Biochemist: What surface does the binder cover? The target is a large polyvalent protein-associated domain-containing protein from Pseudomonadota, possibly just one domain of it.

Its sequence: MKGNELGRYKDIKELRLKAKLYALNFTGQKFSNIETGNEIAVAMSGVKHTIAGAGEDLIKTIPAIPELIKTAKLFEKKTDKHGDVNSLGVEIYQAKLNIAGKEKEIVMTVKHWKDGRRYYDHGYMK

The starting 65-residue minibinder: HLSEPEFLAEDARLFQIELLKEIVGTFRDNGEELPKEAELERIAERGDAEAFVRVLSEAFAKFDQ

Co-folded model of the target and the binder:
């Protein structure tokens, strides 16, 4: 990615809003992870979770979420000991993202439910 | 009790409504009015994400004129 997909902003509050607006183009959709064949849906809760408390560099990666899901590698599966009875656990994916020639590593958590549904939960930079 | 497609469509609709409230509030905090607010409300309520993004972009462009 180029790193300017959200455009100009005056402060971090405006950047967060632009990230949520961009996410409207892909929330409500599913993206297939190439490595595993897992279909991962993106809902507003996952986008909001990533943005909450994030620095500007992470927020600027929001436009890349579909590509990150597609290219990520499944790193770990965790059992949710205190989770909802409908949860199978959390899957940890790792992806590399090139931002204006510089490579960054993004980690994504994906909630896996007993009905087979997978939802993007949270993203962060390693 | 929604199917996955129905759930995702409703989630996207609710996201539009929430974001519109945030945008309107931001404009009002600055003493400003979002162009096409009534039209955007109708679009968000029906869950038309493509129309929402398009019309919102038009509203921002009109505001910046």

Structural biologist: It covers a helical face around target Leu21 and Leu24, extending to Met44 and neighbouring strands. Binder helix 1 makes most of the contacts, helped by helix 3. Every structure and outcome here is computed, and none is measured.

Biochemist: Does the design with D11E and E45R lose or gain affinity relative to the start?

Structural biologist: It loses predicted affinity, so the start remains the running best. Binder Asp11 rests against target Ala43 and Met44 and hydrogen-bonds to the Met44 backbone. The longer glutamate only grazes them, suggesting a poorer fit. Binder position 45, in helix 2, makes no lasting contact either way.

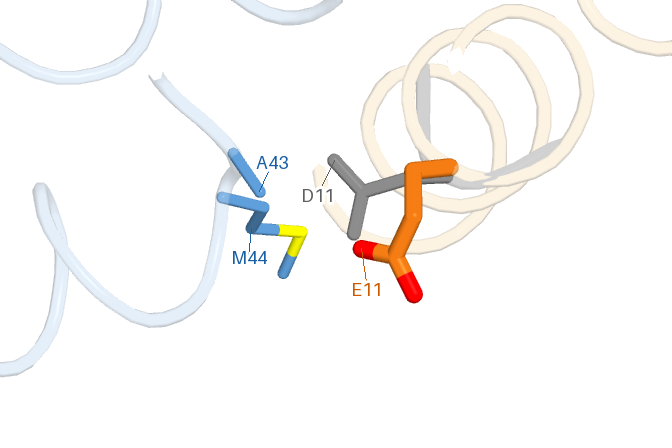
D11E beside target Ala43 and Met44, with the old side chain gray, the new one orange and target residues blue. In every panel, a dashed line is a polar contact in that particular model; the description keeps to bonds found in a majority of the models.

Biochemist: How would L2F and D11N change engagement with the target?

Structural biologist: They greatly weaken predicted engagement. The binder's loop loses its backbone hydrogen bond from position 2 to target Arg117. Binder Asn11 keeps the bond to target Met44 but gives up aspartate's packing and charge. Either edit could be responsible.

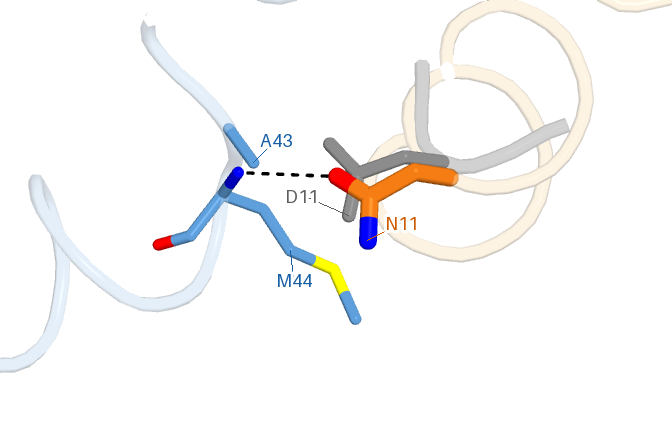
D11N with target Ala43 and Met44.

Biochemist: If L8K and D11V were the only differences, would binding remain the same?

Structural biologist: No, it is predicted to fall sharply. Binder Leu8 lies against target Gly28 and Ala41, where a charge may be unwelcome, and valine cannot supply the side-chain hydrogen bond of binder Asp11. This design cannot be placed reliably, so its new contacts are unknown.

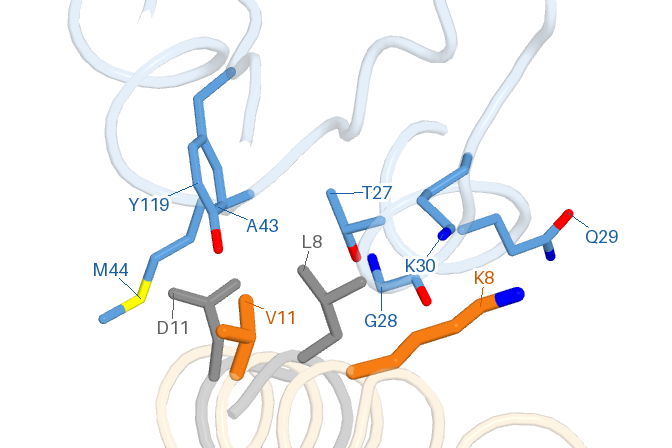
L8K and D11V laid onto the earlier design's pose, near target Gly28, Ala43 and Met44.

Biochemist: How do L2M and E22S look for binding?

Structural biologist: Unremarkable, with predicted binding about unchanged. Binder Met2 only brushes target Arg117, and Ser22 gives up the salt bridge to target Lys20, so neither original link seems essential. A tie leaves the running best in place.

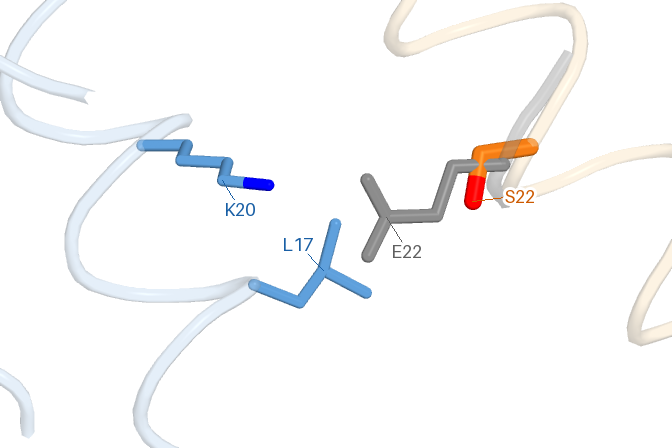
E22S with target Leu17 and Lys20.

Biochemist: Would S3N with E18K make a stronger or weaker candidate?

Structural biologist: Much weaker, the prediction suggests. Binder Ser3 hardly reaches target Arg117, whereas Glu18 pairs with target Lys48. Charge reversal might cause repulsion, but without a dependable bound arrangement the cause stays uncertain.

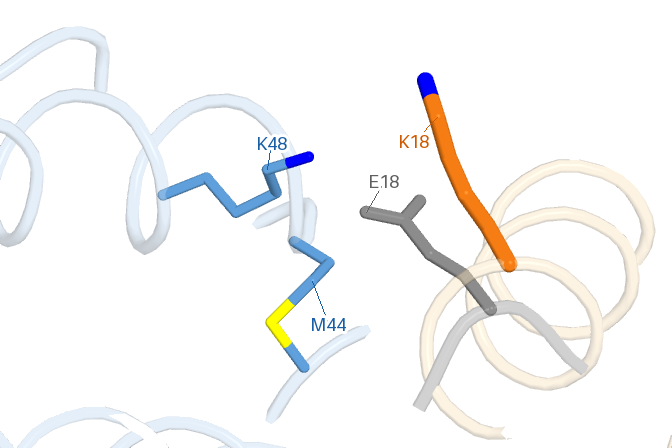
E18K with target Met44 and Lys48.

Biochemist: Evaluate F15A with S57N: better binder, worse, or equivalent?

Structural biologist: A better predicted binder, and the new running best. Phe15, in binder helix 1, touches target Lys20, Leu24, Thr27, Met44 and Lys48; alanine keeps only Met44. However, binder Phe7 now reaches target Ala43, and binder Asp11 bonds to the backbone of target Ser45. Perhaps removing the ring lets the helix settle. Binder position 57 makes no steady contact, though its contribution cannot be excluded.

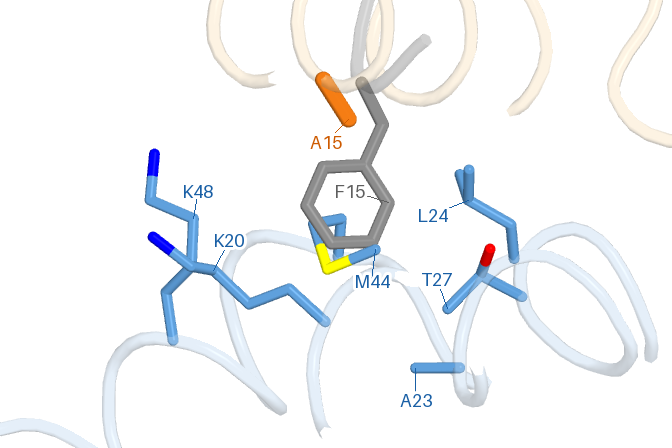
F15A with target Lys20, Leu24, Thr27, Met44 and Lys48.

Biochemist: Does adding E4W and L8W lose or gain affinity?

Structural biologist: It loses a great deal of predicted affinity. Binder Trp4 spreads over target Lys30, Ala41, Arg117 and Tyr119, while Trp8 extends beyond target Gly28 to Gln29, Ala41 and Val42. The salt bridge to target Lys30 and the bond to Ser45 disappear. Two large rings may be too bulky for these strands.

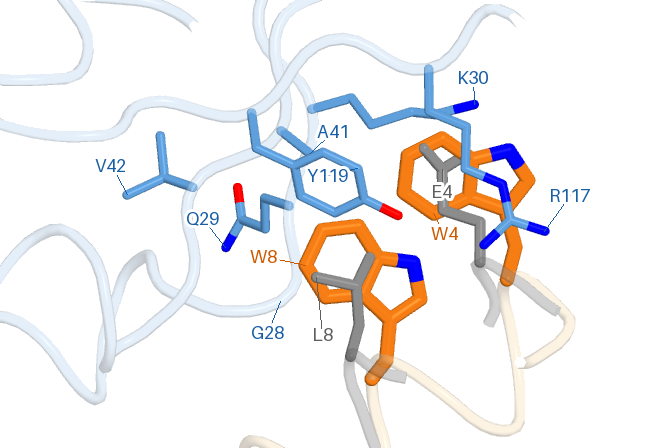
L8W and E4W with target Gly28, Lys30, Ala41, Arg117 and Tyr119.

Biochemist: How would T26Y and F63L change engagement?

Structural biologist: They greatly strengthen predicted engagement, and both join the running best. Neither old residue holds onto the target. Binder Tyr26 now lies against target Asp11, Lys13, Glu14 and Leu17, hydrogen-bonding to both acids. In binder helix 3, the Leu63 backbone bonds to target Lys10, while Phe52 and Val53 reach target Leu21. The broader interface probably explains the gain, with the credit not separable between edits.

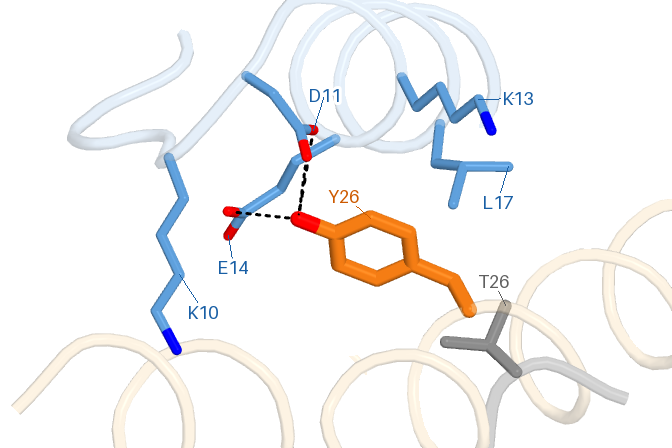
T26Y with target Lys10, Asp11, Lys13, Glu14 and Leu17.

Biochemist: With A15L and E18L as the only differences, would binding remain the same?

Structural biologist: Yes, roughly, in the prediction. Binder Leu15 touches target Met44 as alanine does. Leu18 forfeits the salt bridge to target Lys48, and binder Glu4 loses its bridge to target Lys30, suggesting that these charge pairs are dispensable here.

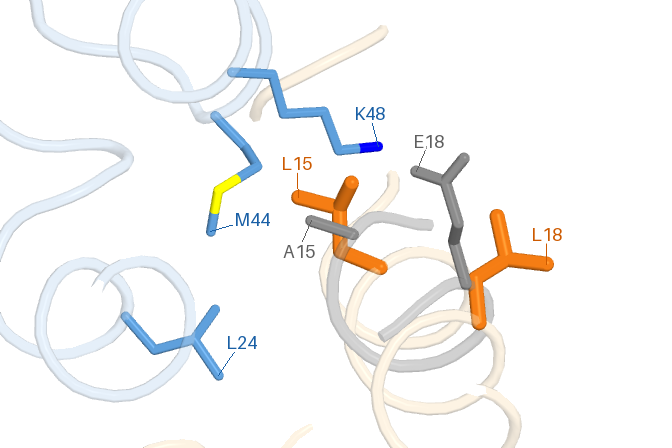
A15L and E18L with target Leu24, Met44 and Lys48.

Biochemist: How do E4R and F7Y look?

Structural biologist: Unremarkable, as computed binding hardly moves. Binder Arg4 abandons target Lys30 and Arg117, and position 7 trades packing against target Tyr119 for a glancing touch on Arg117. The contacts don't explain why this costs so little.

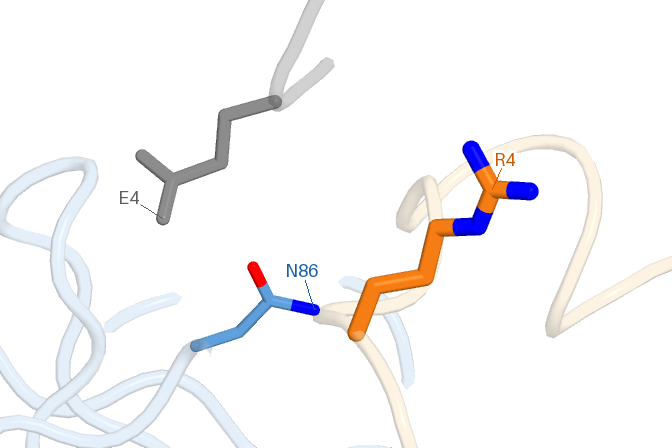
E4R near target Asn86, with the old binder laid onto the new pose.

Biochemist: Would A15G with F60A be a stronger or weaker candidate?

Structural biologist: Far weaker, as modelled. Phe60, in binder helix 3, covers target Glu14, Leu17, Lys18 and Leu21, and alanine holds none of them. A ring plausibly suits those leucines and the carbon stems of the charged residues. But binder Gly15 also nearly loses target Met44 and may loosen helix 1.

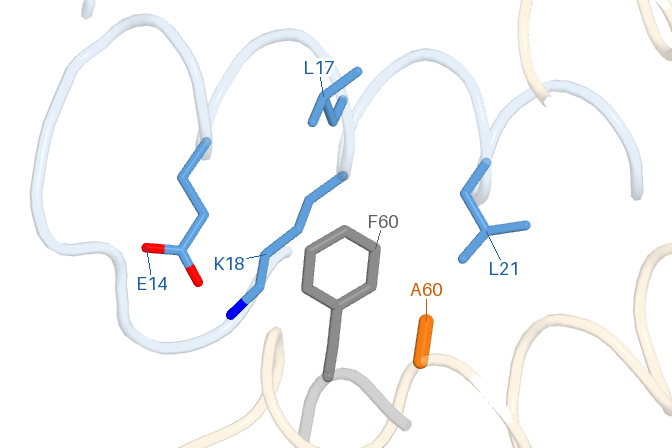
F60A with target Glu14, Leu17, Lys18 and Leu21.

Biochemist: Evaluate A15M with Y26F: better, worse, or equivalent?

Structural biologist: Equivalent, by prediction. Binder Phe26 lacks tyrosine's hydrogen bonds but still lies against target Lys13, Glu14 and Leu17, suggesting that the ring matters more than the hydroxyl. Binder Met15 reaches beyond target Met44 to Leu24 and Lys48, which could mask a small loss.

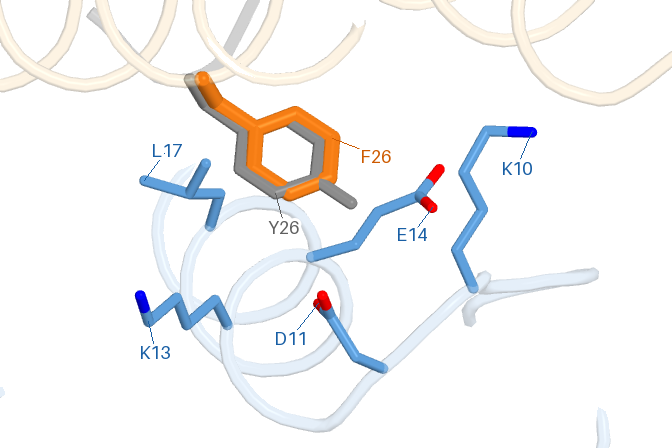
Y26F with target Asp11, Lys13, Glu14 and Leu17.

Biochemist: Does the design with D11Y and F60T lose or gain affinity?

Structural biologist: It loses predicted affinity heavily. Binder Tyr11 keeps target Ala43 but drops the bond to the Met44 backbone. Binder Thr60 merely skims target Leu21, leaving the phenylalanine's patch. Both edits remove plausible anchors, so neither takes the blame alone.

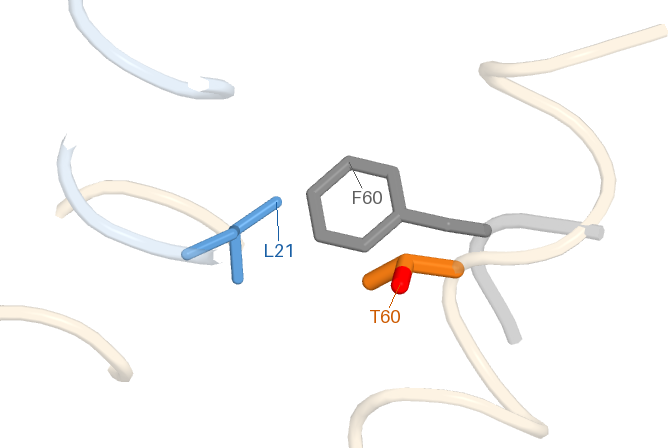
F60T near target Leu21, with the old binder laid onto the new pose.

Biochemist: How would Q16M and K21P change engagement?

Structural biologist: They leave modelled engagement about unchanged. Binder Met16 leans on target Leu24 as glutamine does, and binder position 21 stays off the interface. Proline usually disrupts helices, so I would treat that tolerance cautiously.

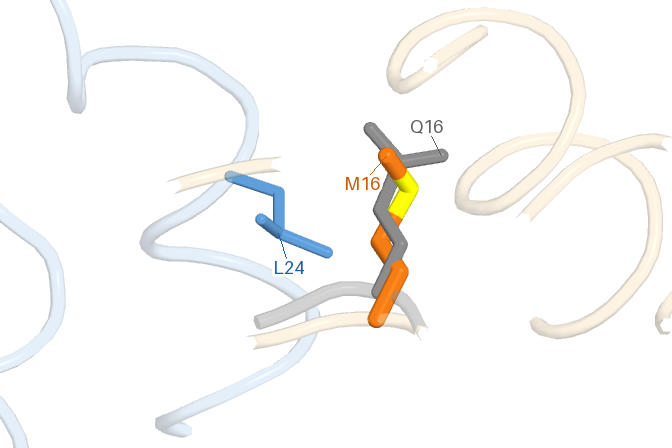
Q16M with target Leu24.

Biochemist: If only S3Q and V53M differed, would binding remain the same?

Structural biologist: Yes, it is expected to stay similar. Binder position 3 still just grazes target Arg117. Binder Met53 retains valine's contacts with target Leu21 and Leu24 and adds Asn25, with no evident reward for the longer reach.

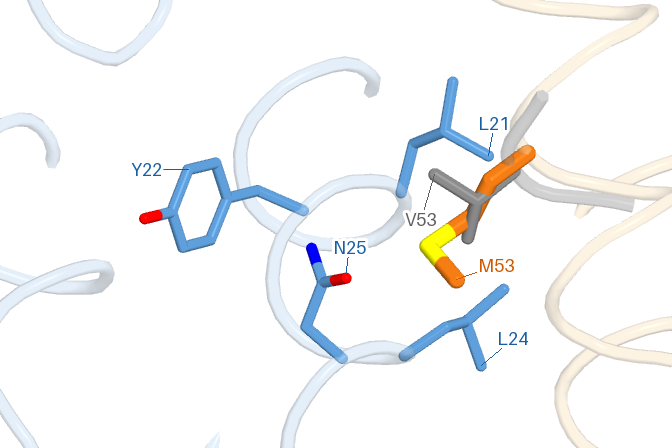
V53M with target Leu21, Tyr22, Leu24 and Asn25.

Biochemist: How do E18R and D64G look for binding?

Structural biologist: Unremarkable, with little predicted change. Binder Arg18 puts a positive charge beside target Lys48 in place of a salt bridge, so repulsion alone is a doubtful explanation for the E18K design. Binder Gly64 loses a backbone bond to target Arg8 and a bridge to Lys18, but removes an acid from beside target Glu14, perhaps compensating.

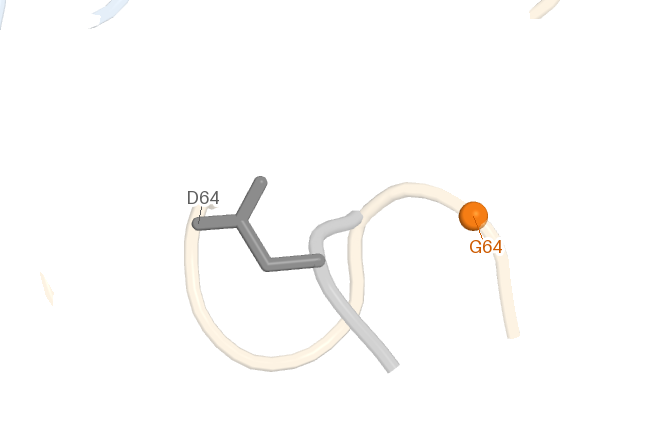
D64G, with the old binder laid onto the new pose and no target residue close enough to draw.

Biochemist: Evaluate D11E with E45R on this running best: better, worse, or equivalent?

Structural biologist: Equivalent in predicted binding, so they are not kept. This time binder Glu11 preserves the backbone bond to target Met44 and nestles against Ala43 and Met44, while binder Arg45 again lacks a partner. Whether glutamate fits apparently depends on the rest of the binder.

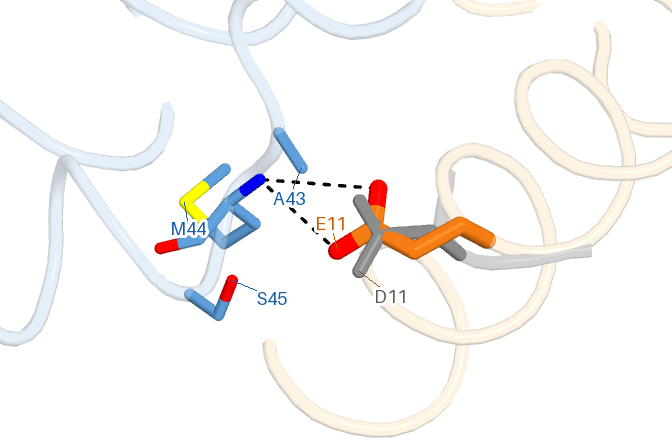
D11E with target Ala43, Met44 and Ser45.

Biochemist: Which design is best overall?

Structural biologist: The one carrying F15A, T26Y, S57N and F63L. It is predicted to bind far better than the start, with a confidently modelled interface.

Its sequence: HLSEPEFLAEDARLAQIELLKEIVGYFRDNGEELPKEAELERIAERGDAEAFVRVLNEAFAKLDQ

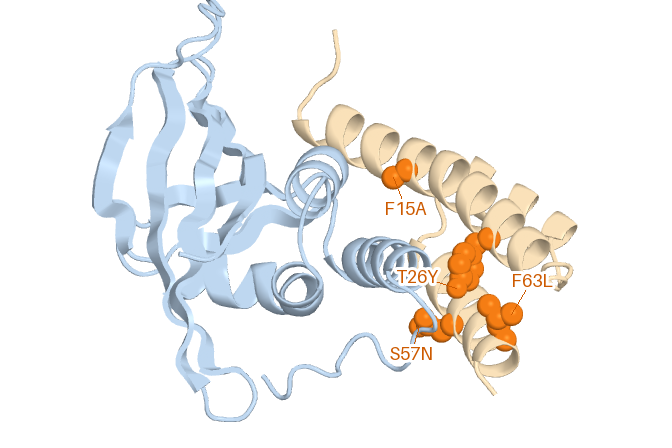
The whole final complex, with the target pale blue, the binder pale orange and side chains that differ from the start as orange spheres.

Biochemist: What does this target want from a binder?

Structural biologist: The predictions favor hydrophobic cover over target Leu17, Leu21 and Leu24, supplied by binder Leu19, Ile23, Phe52, Val53 and Leu56, together with aromatic rings at 26 and 60. At binder position 11 they favor an acid that bonds to the backbone of target Met44, most consistently aspartate. Alanine suits binder position 15, with leucine or methionine tolerated. The salt bridges from binder positions 4, 18 and 22 seem negotiable.

Because the edits come in pairs, the warnings are inferences too: in the binder, avoid shrinking Phe60, removing the acid at 11, or placing tryptophans at both 4 and 8, and be wary of lysine at 8 or 18 and glycine at 15.